# A nanobody against a HEAT repeat protein

The target is a HEAT repeat domain-containing protein from Acutalibacter.

Target sequence: MKGTVKMGKLEKIEKFATKGKVDKLLSFLHDPDRQVCLRAIEALGGFTSQIDVLGALAEMMDDGDVVQRKAAAESFASSEGSYAESVLMHRLEQETDAGVKEAMRESLASIKSHTK

Starting nanobody, numbered sequentially along the chain: QVQLVESGGGLVQAGGTLKLSCAASGSDLINLLMAWYRQAPGKQRELVASILSTGTTIYADSVKGRFTISKDNAENTLYLRMNSLKPEDTAVYYCKASYIDSGSYEYYWGQGTQVTVSS

Predicted complex (target, then binder):
Amino acid sequence: MKGTVKMGKLEKIEKFATKGKVDKLLSFLHDPDRQVCLRAIEALGGFTSQIDVLGALAEMMDDGDVVQRKAAAESFASSEGSYAESVLMHRLEQETDAGVKEAMRESLASIKSHTK
Amino acid sequence: QVQLVESGGGLVQAGGTLKLSCAASGSDLINLLMAWYRQAPGKQRELVASILSTGTTIYADSVKGRFTISKDNAENTLYLRMNSLKPEDTAVYYCKASYIDSGSYEYYWGQGTQVTVSS
């Protein structure tokens, strides 16, 4: 990470994640700084039961670069429920990058172990 | 199963106002999530404004205080009121709608409407 201005936003993301301020975390996905966006993707992994989060991560898996798509896939690892599973299964069929595919498969396995 | 029809774009002088509309039609419109995006020449498509499932609104920093997103749920129409327009707001503006259907996340884009702001 470079530049002191990024340290303030990254620190805010950690605080908002701890406090469950999902709307604030979602706003950081649209920050023009790529590192801030990636950090927000990671933080949102704790809130995938909310449709706005699930949708935002699904769209990142569709439209993000390789690093962003992988981070979004990894953010589902602690998810529960059939919606998270369905989102990943659908996107796995479309994904072409081996690293992102592996992340999707690992998160699917994690979700299935939680959901039973 | 969702169709989006955008309108309200055009040519306007700097400092002017425009109101964009996006009418959604089809089935399953009750839980429809909607947003405005834009794409300027040579740039990537970016979020302009969104309404979350909670009703909370999100704005890009570049438009905050100047643009207002709203939705008429009875008409299934999304609006973007744009005040104090600047030349840098020149872009094609796109409506996006999304929902969950049968456990699958689906989304649709409108065709876009051109907004041109002259100095």
């Amino acid at each position: 990470m470079k530049g002191t201005v990024k340290m303030g936003k990254l620190e805010k993301i950690e605080k908002f994640a701890t406090k469950g301020k999902v709307d604030k975390l979602l706003s950081f996905l649209h920050d023009p700084d790529r590192q801030v966006c990636l950090r927000a993707i990671e933080a949102l992994g704790g809130f995938t039961s909310q449709i706005d989060v699930l949708g935002a991560l699904a769209e990142m898996m569709d439209d993000g670069d390789v690093v962003q798509r992988k981070a979004a896939a990894e953010s589902f690892a602690s998810s529960e429920g059939s919606y998270a599973e369905s989102v990943l299964m659908h996107r796995l069929e479309q994904e072409t990058d081996a690293g992102v595919k592996e992340a999707m498969r690992e998160s699917l396995a994690s979700i299935k172990s939680h959901t039973k | 199963q969702v169709q989006l029809v955008e309108s309200g774009g055009g040519l306007v002088q700097a400092g002017g106002t425009l109101k964009l509309s996006c009418a959604a039609s089809g089935s399953d419109l009750i839980n429809l999530l909607m947003a405005w995006y834009r794409q300027a020449p040579g740039k990537q498509r970016e979020l302009v404004a969104s309404i979350l499932s909670t009703g909370t609104t999100i704005y890009a920093d570049s438009v905050k205080g100047r643009f207002t997103i709203s939705k008429d749920n009875a008409e299934n129409t999304l609006y973007l009121r744009m005040n104090s327009l600047k030349p840098e707001d020149t872009a094609v503006y796109y409506c996006k709608a999304s929902y969950i259907d049968s456990g699958s996340y689906e989304y649709y884009w409108g065709q876009g409407t051109q907004v041109t702001v002259s100095s």

Every structure and every change in binding described here is a prediction, not a measurement.

## CDR2 and CDR1

Round 1 makes I58R in CDR2. The starting design is the incumbent, or best design so far, and has no reliable placement on the target, so Ile58 has no known partner. As a result of I58R, predicted affinity decreases. The variant cannot be placed either, leaving no contacts to explain the drop, and the edit is discarded.

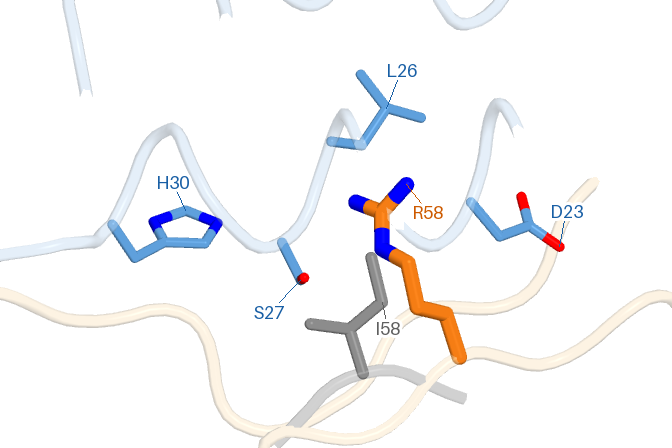
I58R near target Leu26, Ser27 and His30, with the old side chain gray, the new one orange and target residues blue. Here and below, any dashes link polar atoms that lie close in one sampled model; only those that persist from model to model count as bonds in the text.

Round 2 pairs L33Q in CDR1 with S53L in CDR2, again at positions without established contacts. The pair greatly improves predicted binding and gives a new incumbent. A definite pose appears: Gln33 rests on target Gly55 and hydrogen bonds to its backbone, while Leu53 lies against target Ile51 and makes a backbone hydrogen bond to target Asp52. Glycine leaves the helix backbone accessible to an amide, and isoleucine offers a nonpolar partner, so either edit could be responsible.

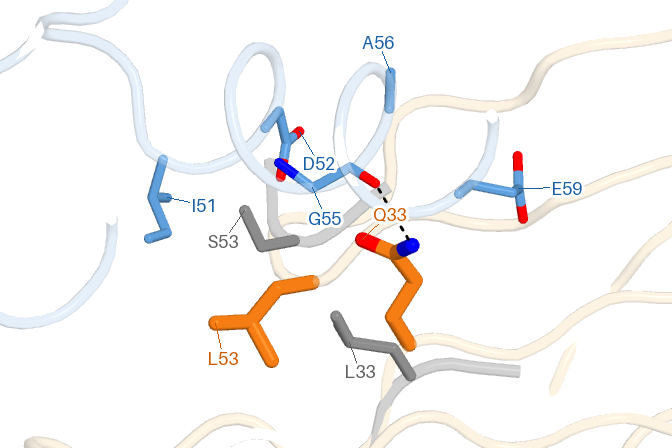
L33Q and S53L near target Ile51, Asp52 and Gly55, with the old binder laid onto the new pose.

## The base of CDR3 and the middle of CDR2

Round 3 combines Q33Y with Y107H. Gln33 holds target Gly55, and Tyr107 in CDR3 leans on target Asp62. The computed call on this pair is strongly unfavorable, and the incumbent stays. The binder loses its defined pose. Tyrosine may be too bulky against the helix, or histidine too small a substitute, but the two effects cannot be separated.

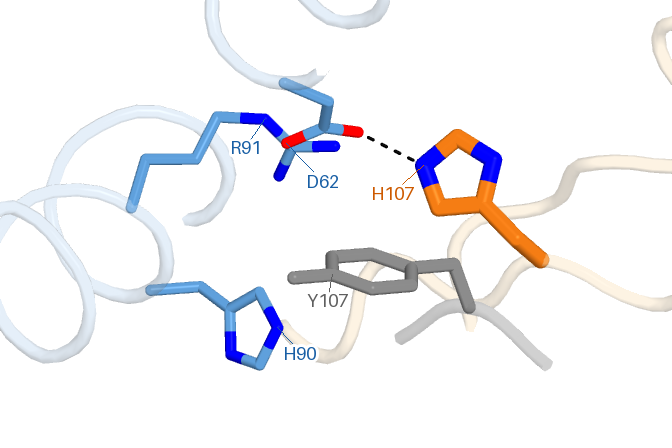
Y107H near target Asp62, His90 and Arg91.

Round 4 tries K96F with Y107W. Lys96 in CDR3 forms salt bridges with target Asp62 and Asp63, and Tyr107 also touches that Asp62. Per the model, the pair probably impairs recognition severely, so it is dropped. No dependable pose remains. Phenylalanine cannot balance two carboxylates, although the larger ring at 107 may share the blame.

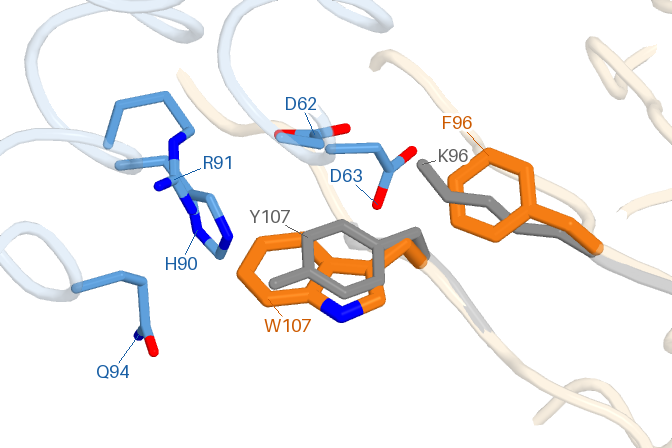
K96F and Y107W near target Asp62, Asp63 and His90, with the variant laid onto the earlier pose.

Round 5 makes L52Y and K96Y, replacing a CDR2 leucine that sits on target Asp52 and Ala56, and the same bridging lysine. When these edits are modeled, the complex is greatly destabilized, and neither is kept. Tyr52 retains the leucine's partners and reaches target Leu26. Tyr96 lies against target Glu59 and Asp62, hydrogen bonding to the latter. Binder Tyr37 switches its hydrogen bond from target Asp63 to Glu59, and binder Arg45 pairs with that Asp63. These new contacts apparently cannot offset the lost lysine, the added bulk at 52, or both.

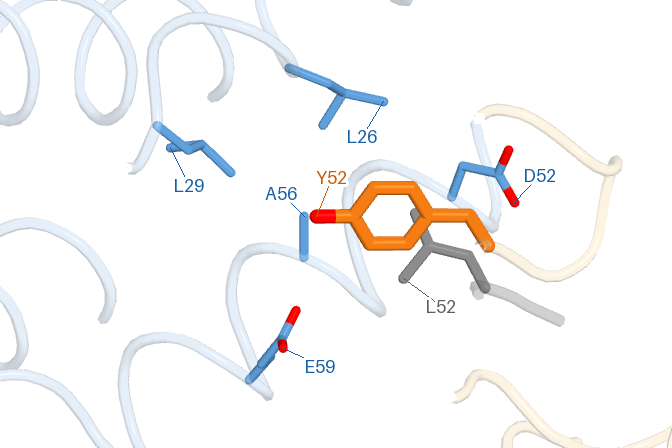
L52Y near target Leu26, Asp52 and Ala56.

Round 6 changes Leu52 alone, swapping its contact surface against target Asp52 and Ala56 through L52R. Here, predicted binding gets much worse, and the incumbent stands. The pose becomes uncertain. Despite the nearby aspartate, this spot seems to favor a compact nonpolar side chain over a long charged one.

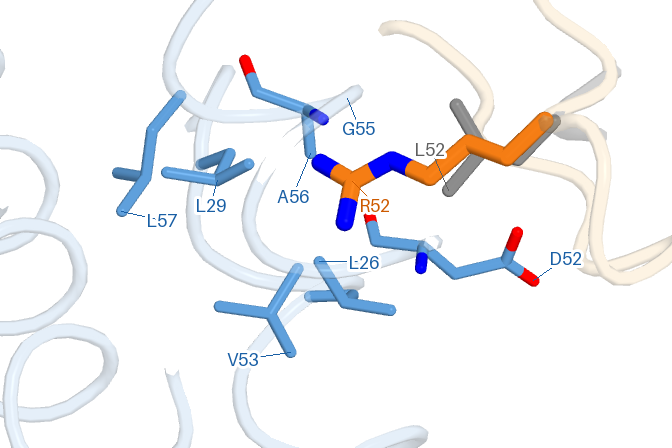
L52R near target Leu26, Asp52 and Ala56, with the variant laid onto the earlier pose.

## The tip of CDR3 and the CDR2 turn

Round 7 makes D101S at a CDR3 residue with no consistent target contact. As a result, predicted affinity increases, and Ser101 joins the incumbent. The backbones of Ser101 and binder Ser104 now hydrogen bond to target Ser86, and binder Ser102 bonds to target Ser82. A small, polar, uncharged residue may help the loop settle against this helix.

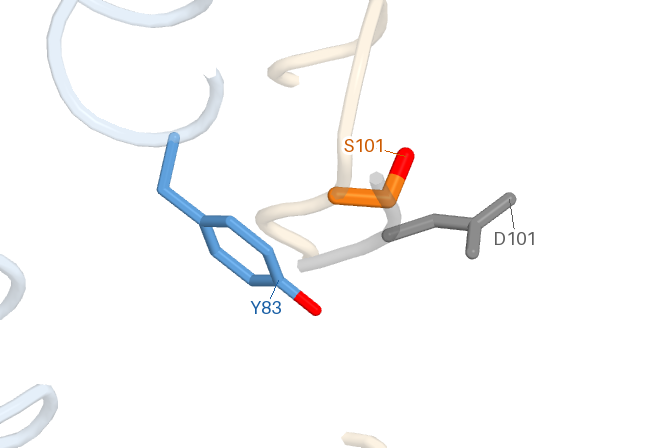
D101S near target Tyr83.

Round 8 pairs T54M with G55T in CDR2. Thr54 presses on target Asp52 and hydrogen bonds to it through both side chain and backbone, while binder Gly55 only grazes it. The pair weakens predicted binding and is set aside. Met54 keeps the backbone bond and reaches target Ile51, but has no hydroxyl for the carboxylate. Thr55 remains peripheral. Binder Leu53 loses target Ile51, and binder Ser101 and Ser102 lose their hydrogen bonds, so the cost may extend beyond the turn.

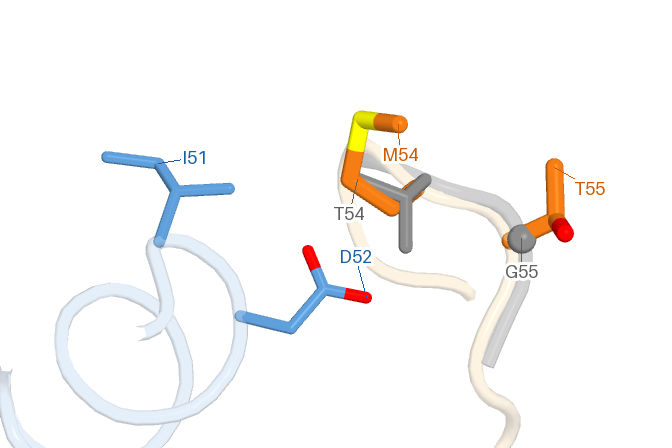
T54M and G55T near target Ile51 and Asp52.

Round 9 tests G103A, where the glycine backbone hydrogen bonds to target Ser86. The computed verdict is favorable, and the edit is carried forward. Ala103 only brushes target Ser86, and binder Ser102 and Ser104 give up their hydrogen bonds. In exchange, Ser102 rests on target Tyr83, and binder Tyr107 hydrogen bonds to target Arg91. The contacts do not clearly explain the gain, though alanine may usefully stiffen the loop.

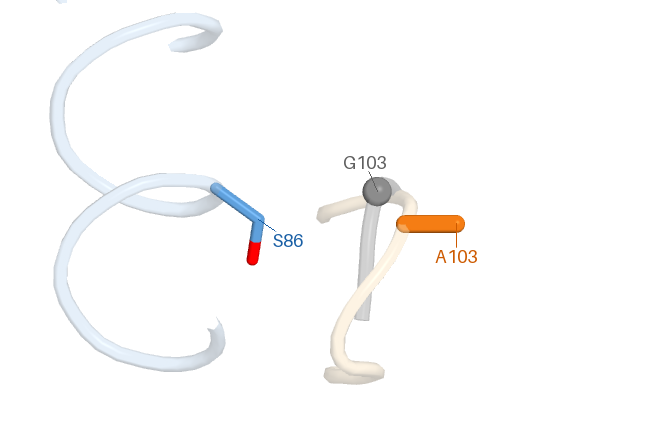
G103A beside target Ser86.

Round 10 combines Q33S and S102T, altering the residues that contact target Gly55 and Tyr83, respectively. According to the model, recognition probably suffers badly, and the incumbent remains. The binder adopts a different pose, with Ser33 hydrogen bonding to target Arg39 and the Thr102 backbone to target Arg34. Serine may be too short to replace the glutamine anchor, though neither edit is isolated.

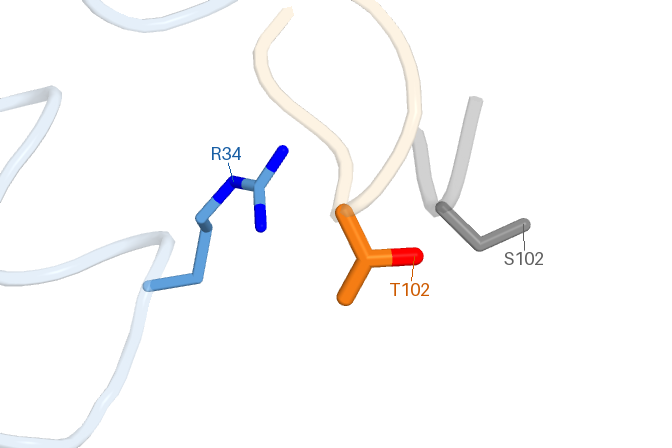
S102T near target Arg34, with the old binder laid onto the new pose.

Round 11 makes S102P, again at the serine resting on target Tyr83. In the model, the complex is essentially unaffected, so the incumbent keeps its place. Pro102 lies against the same ring, suggesting that this contact needs no hydroxyl.

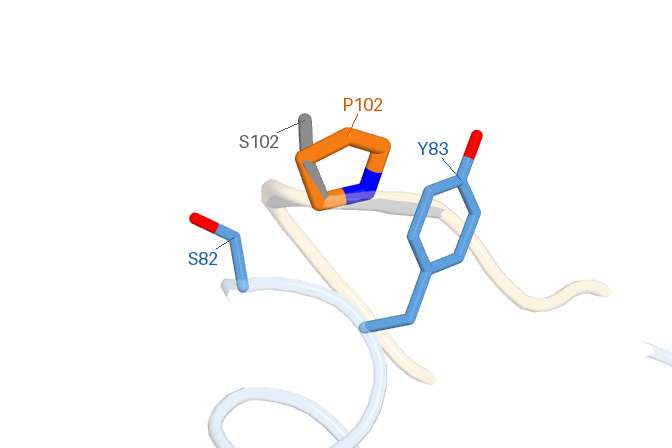
S102P beside target Ser82 and Tyr83.

Round 12 tries S104Y at a serine that scarcely reaches target Ser86. Predicted binding stays about where it was, and the edit is not adopted. Tyr104 makes equally little contact, so its ring probably finds nothing to cover.

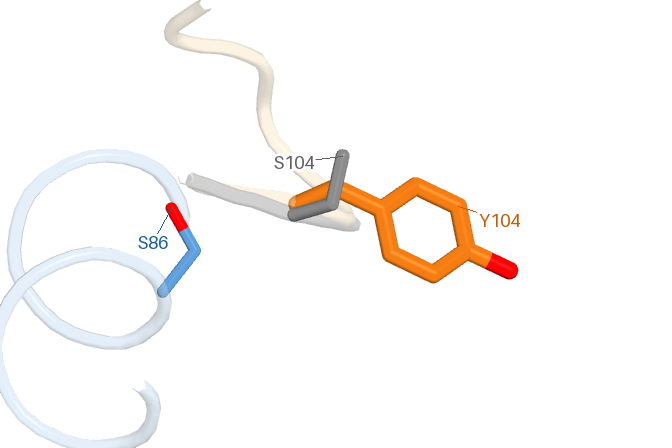
S104Y beside target Ser86.

Round 13 pairs T54H with Y105H. Thr54 grips target Asp52. Tyr105 in CDR3 nestles among target Ala58, Asp62, Val87, His90 and Arg91, hydrogen bonding to Asp62 and, through its own backbone, to His90. With both edits, predicted affinity falls sharply, and the pair is rejected. His105 keeps only target His90, while His54 touches target Ile51 and retains just its backbone bond to target Asp52. Losing the tyrosine's broad contact looks costly, but the threonine hydroxyl disappears too.

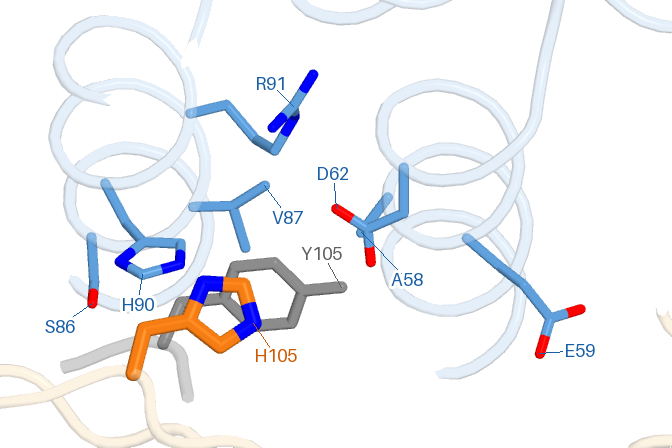
Y105H among target Ala58, Asp62, Val87, His90 and Arg91.

Round 14 makes S101Y, replacing the serine whose backbone bonds to target Ser86. This greatly weakens predicted binding, and the serine stays. Tyr101 lies on target Ile51 instead, binder Ser102 leaves target Tyr83, and binder Tyr105 loses target Ala58. The large ring appears to shift the loop from its preferred seat.

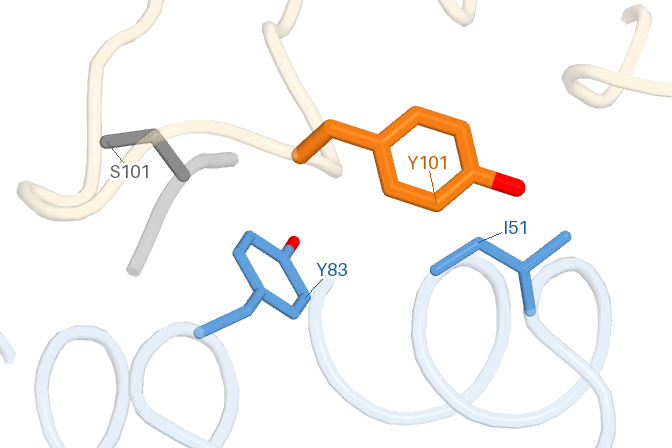
S101Y near target Ile51 and Tyr83.

## Along CDR3 and CDR2

Round 15 tests K96D, reversing the charge that pairs with target Asp62 and Asp63. The computed call is strongly unfavorable, and Lys96 is retained. The variant has no credible pose. Repulsion between carboxylates is a likely cause, and every variant lacking this lysine has fared poorly.

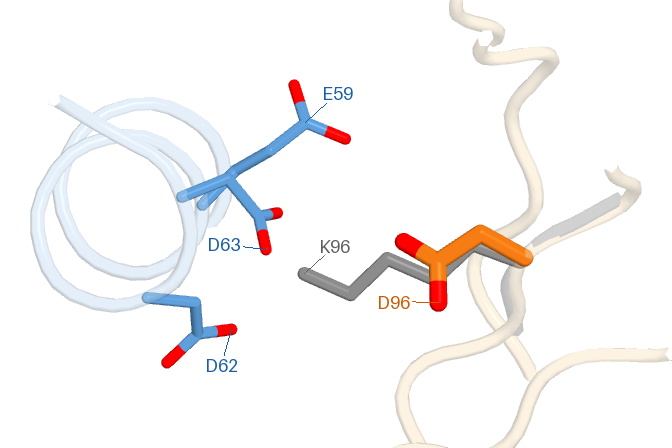
K96D near target Glu59, Asp62 and Asp63, with the variant laid onto the earlier pose.

Round 16 makes L52N at the leucine covering target Asp52 and Ala56. Per the model, recognition is probably much impaired, and the incumbent holds. The binder again cannot be placed reliably. Asparagine is close to leucine in size, so nonpolar character seems to matter here as well as fit.

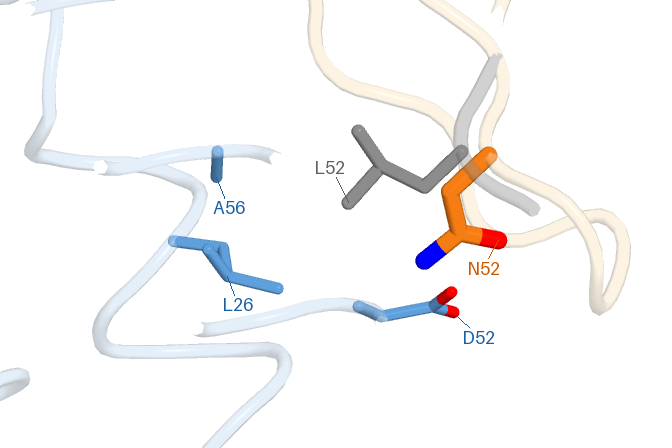
L52N near target Leu26, Asp52 and Ala56, with the variant laid onto the earlier pose.

Round 17 tries S101A, removing the hydroxyl from the residue that bonds to target Ser86. The modeled complex is destabilized, so the edit is dropped. Ala101 has no lasting contact, binder Ile58 moves from target Leu26 to His30, and binder Lys64 loses the backbone of target Ser27. Since the lost bond at 101 came from the backbone, the hydroxyl may act indirectly by shaping the loop.

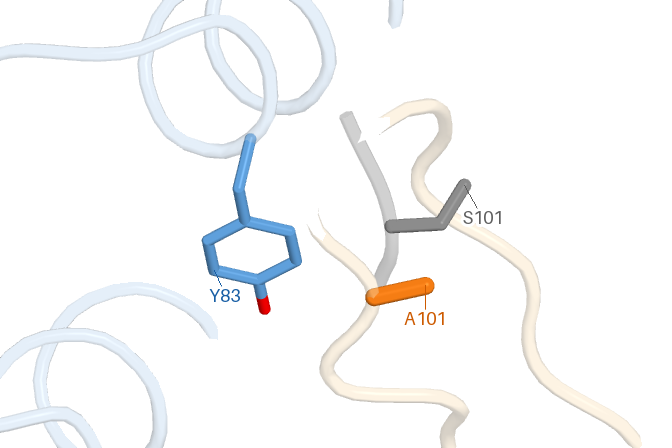
S101A near target Tyr83.

Round 18 makes S102V at the contact with target Tyr83. Expected binding stays much the same, and the incumbent is unchanged. Val102 touches target Ser82 as well as Tyr83, and binder Ile100 gains target Leu54. This position seems to tolerate small nonpolar residues without rewarding them.

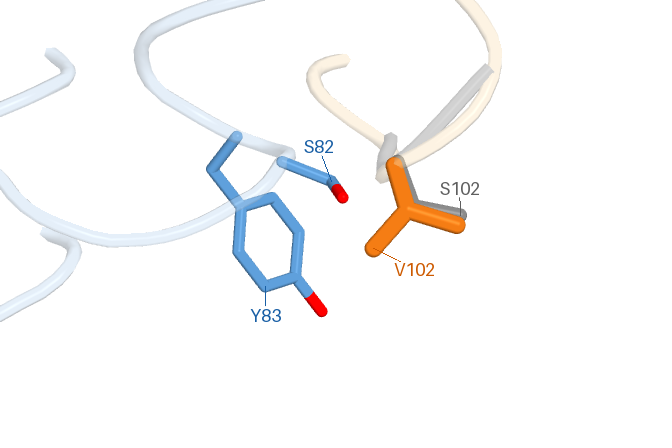
S102V beside target Ser82 and Tyr83.

Round 19 tests S50R in CDR2, where serine hydrogen bonds to target Glu59. As a result, predicted affinity decreases greatly, and the edit is discarded. Arg50 forms a salt bridge with that glutamate and hydrogen bonds to target His30, but binder Lys64 and Tyr107 lose their bonds to target Ser27 and Arg91. Accommodating the long side chain may disturb more than the new ion pair repays.

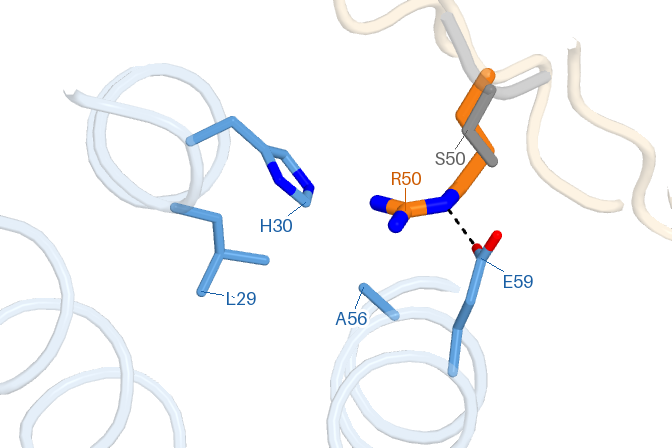
S50R near target His30, Ala56 and Glu59.

## The whole interface

The best design is the round 9 incumbent, carrying L33Q, S53L, D101S and G103A. It has a confidently modeled interface and is predicted to bind far better than the start.

Its sequence: QVQLVESGGGLVQAGGTLKLSCAASGSDLINLQMAWYRQAPGKQRELVASILLTGTTIYADSVKGRFTISKDNAENTLYLRMNSLKPEDTAVYYCKASYISSASYEYYWGQGTQVTVSS

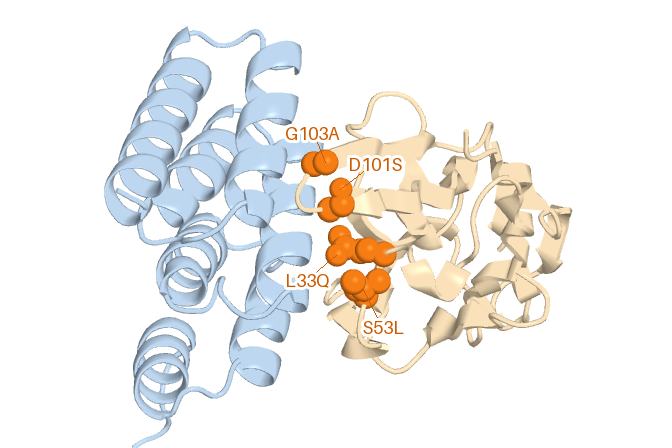
The final complex, with the target pale blue, the binder pale orange and side chains that differ from the start as orange spheres.

The predictions favor a positive charge at binder position 96, where lysine meets target Asp62 and Asp63, and a compact aliphatic residue at 52, where leucine covers target Asp52 and Ala56. They also favor small serines at 50, facing target Glu59, and at 101, by target Ser86, along with alanine over glycine at 103.

Other preferences rest on paired edits and are less certain: Gln33 against target Gly55, Leu53 against target Ile51, the Thr54 hydroxyl on target Asp52, and Tyr105 and Tyr107 spanning target Asp62, His90 and Arg91. Binder position 102 accepts serine, proline or valine, and 104 accepts serine or tyrosine.

The predictions argue against an acid at binder position 96, polar or charged replacements for Leu52, and bulk at 50 or 101. Even near the target's acidic residues, an added arginine is disfavored at both 50 and 52, so a side chain apparently has to fit its site before its charge can help.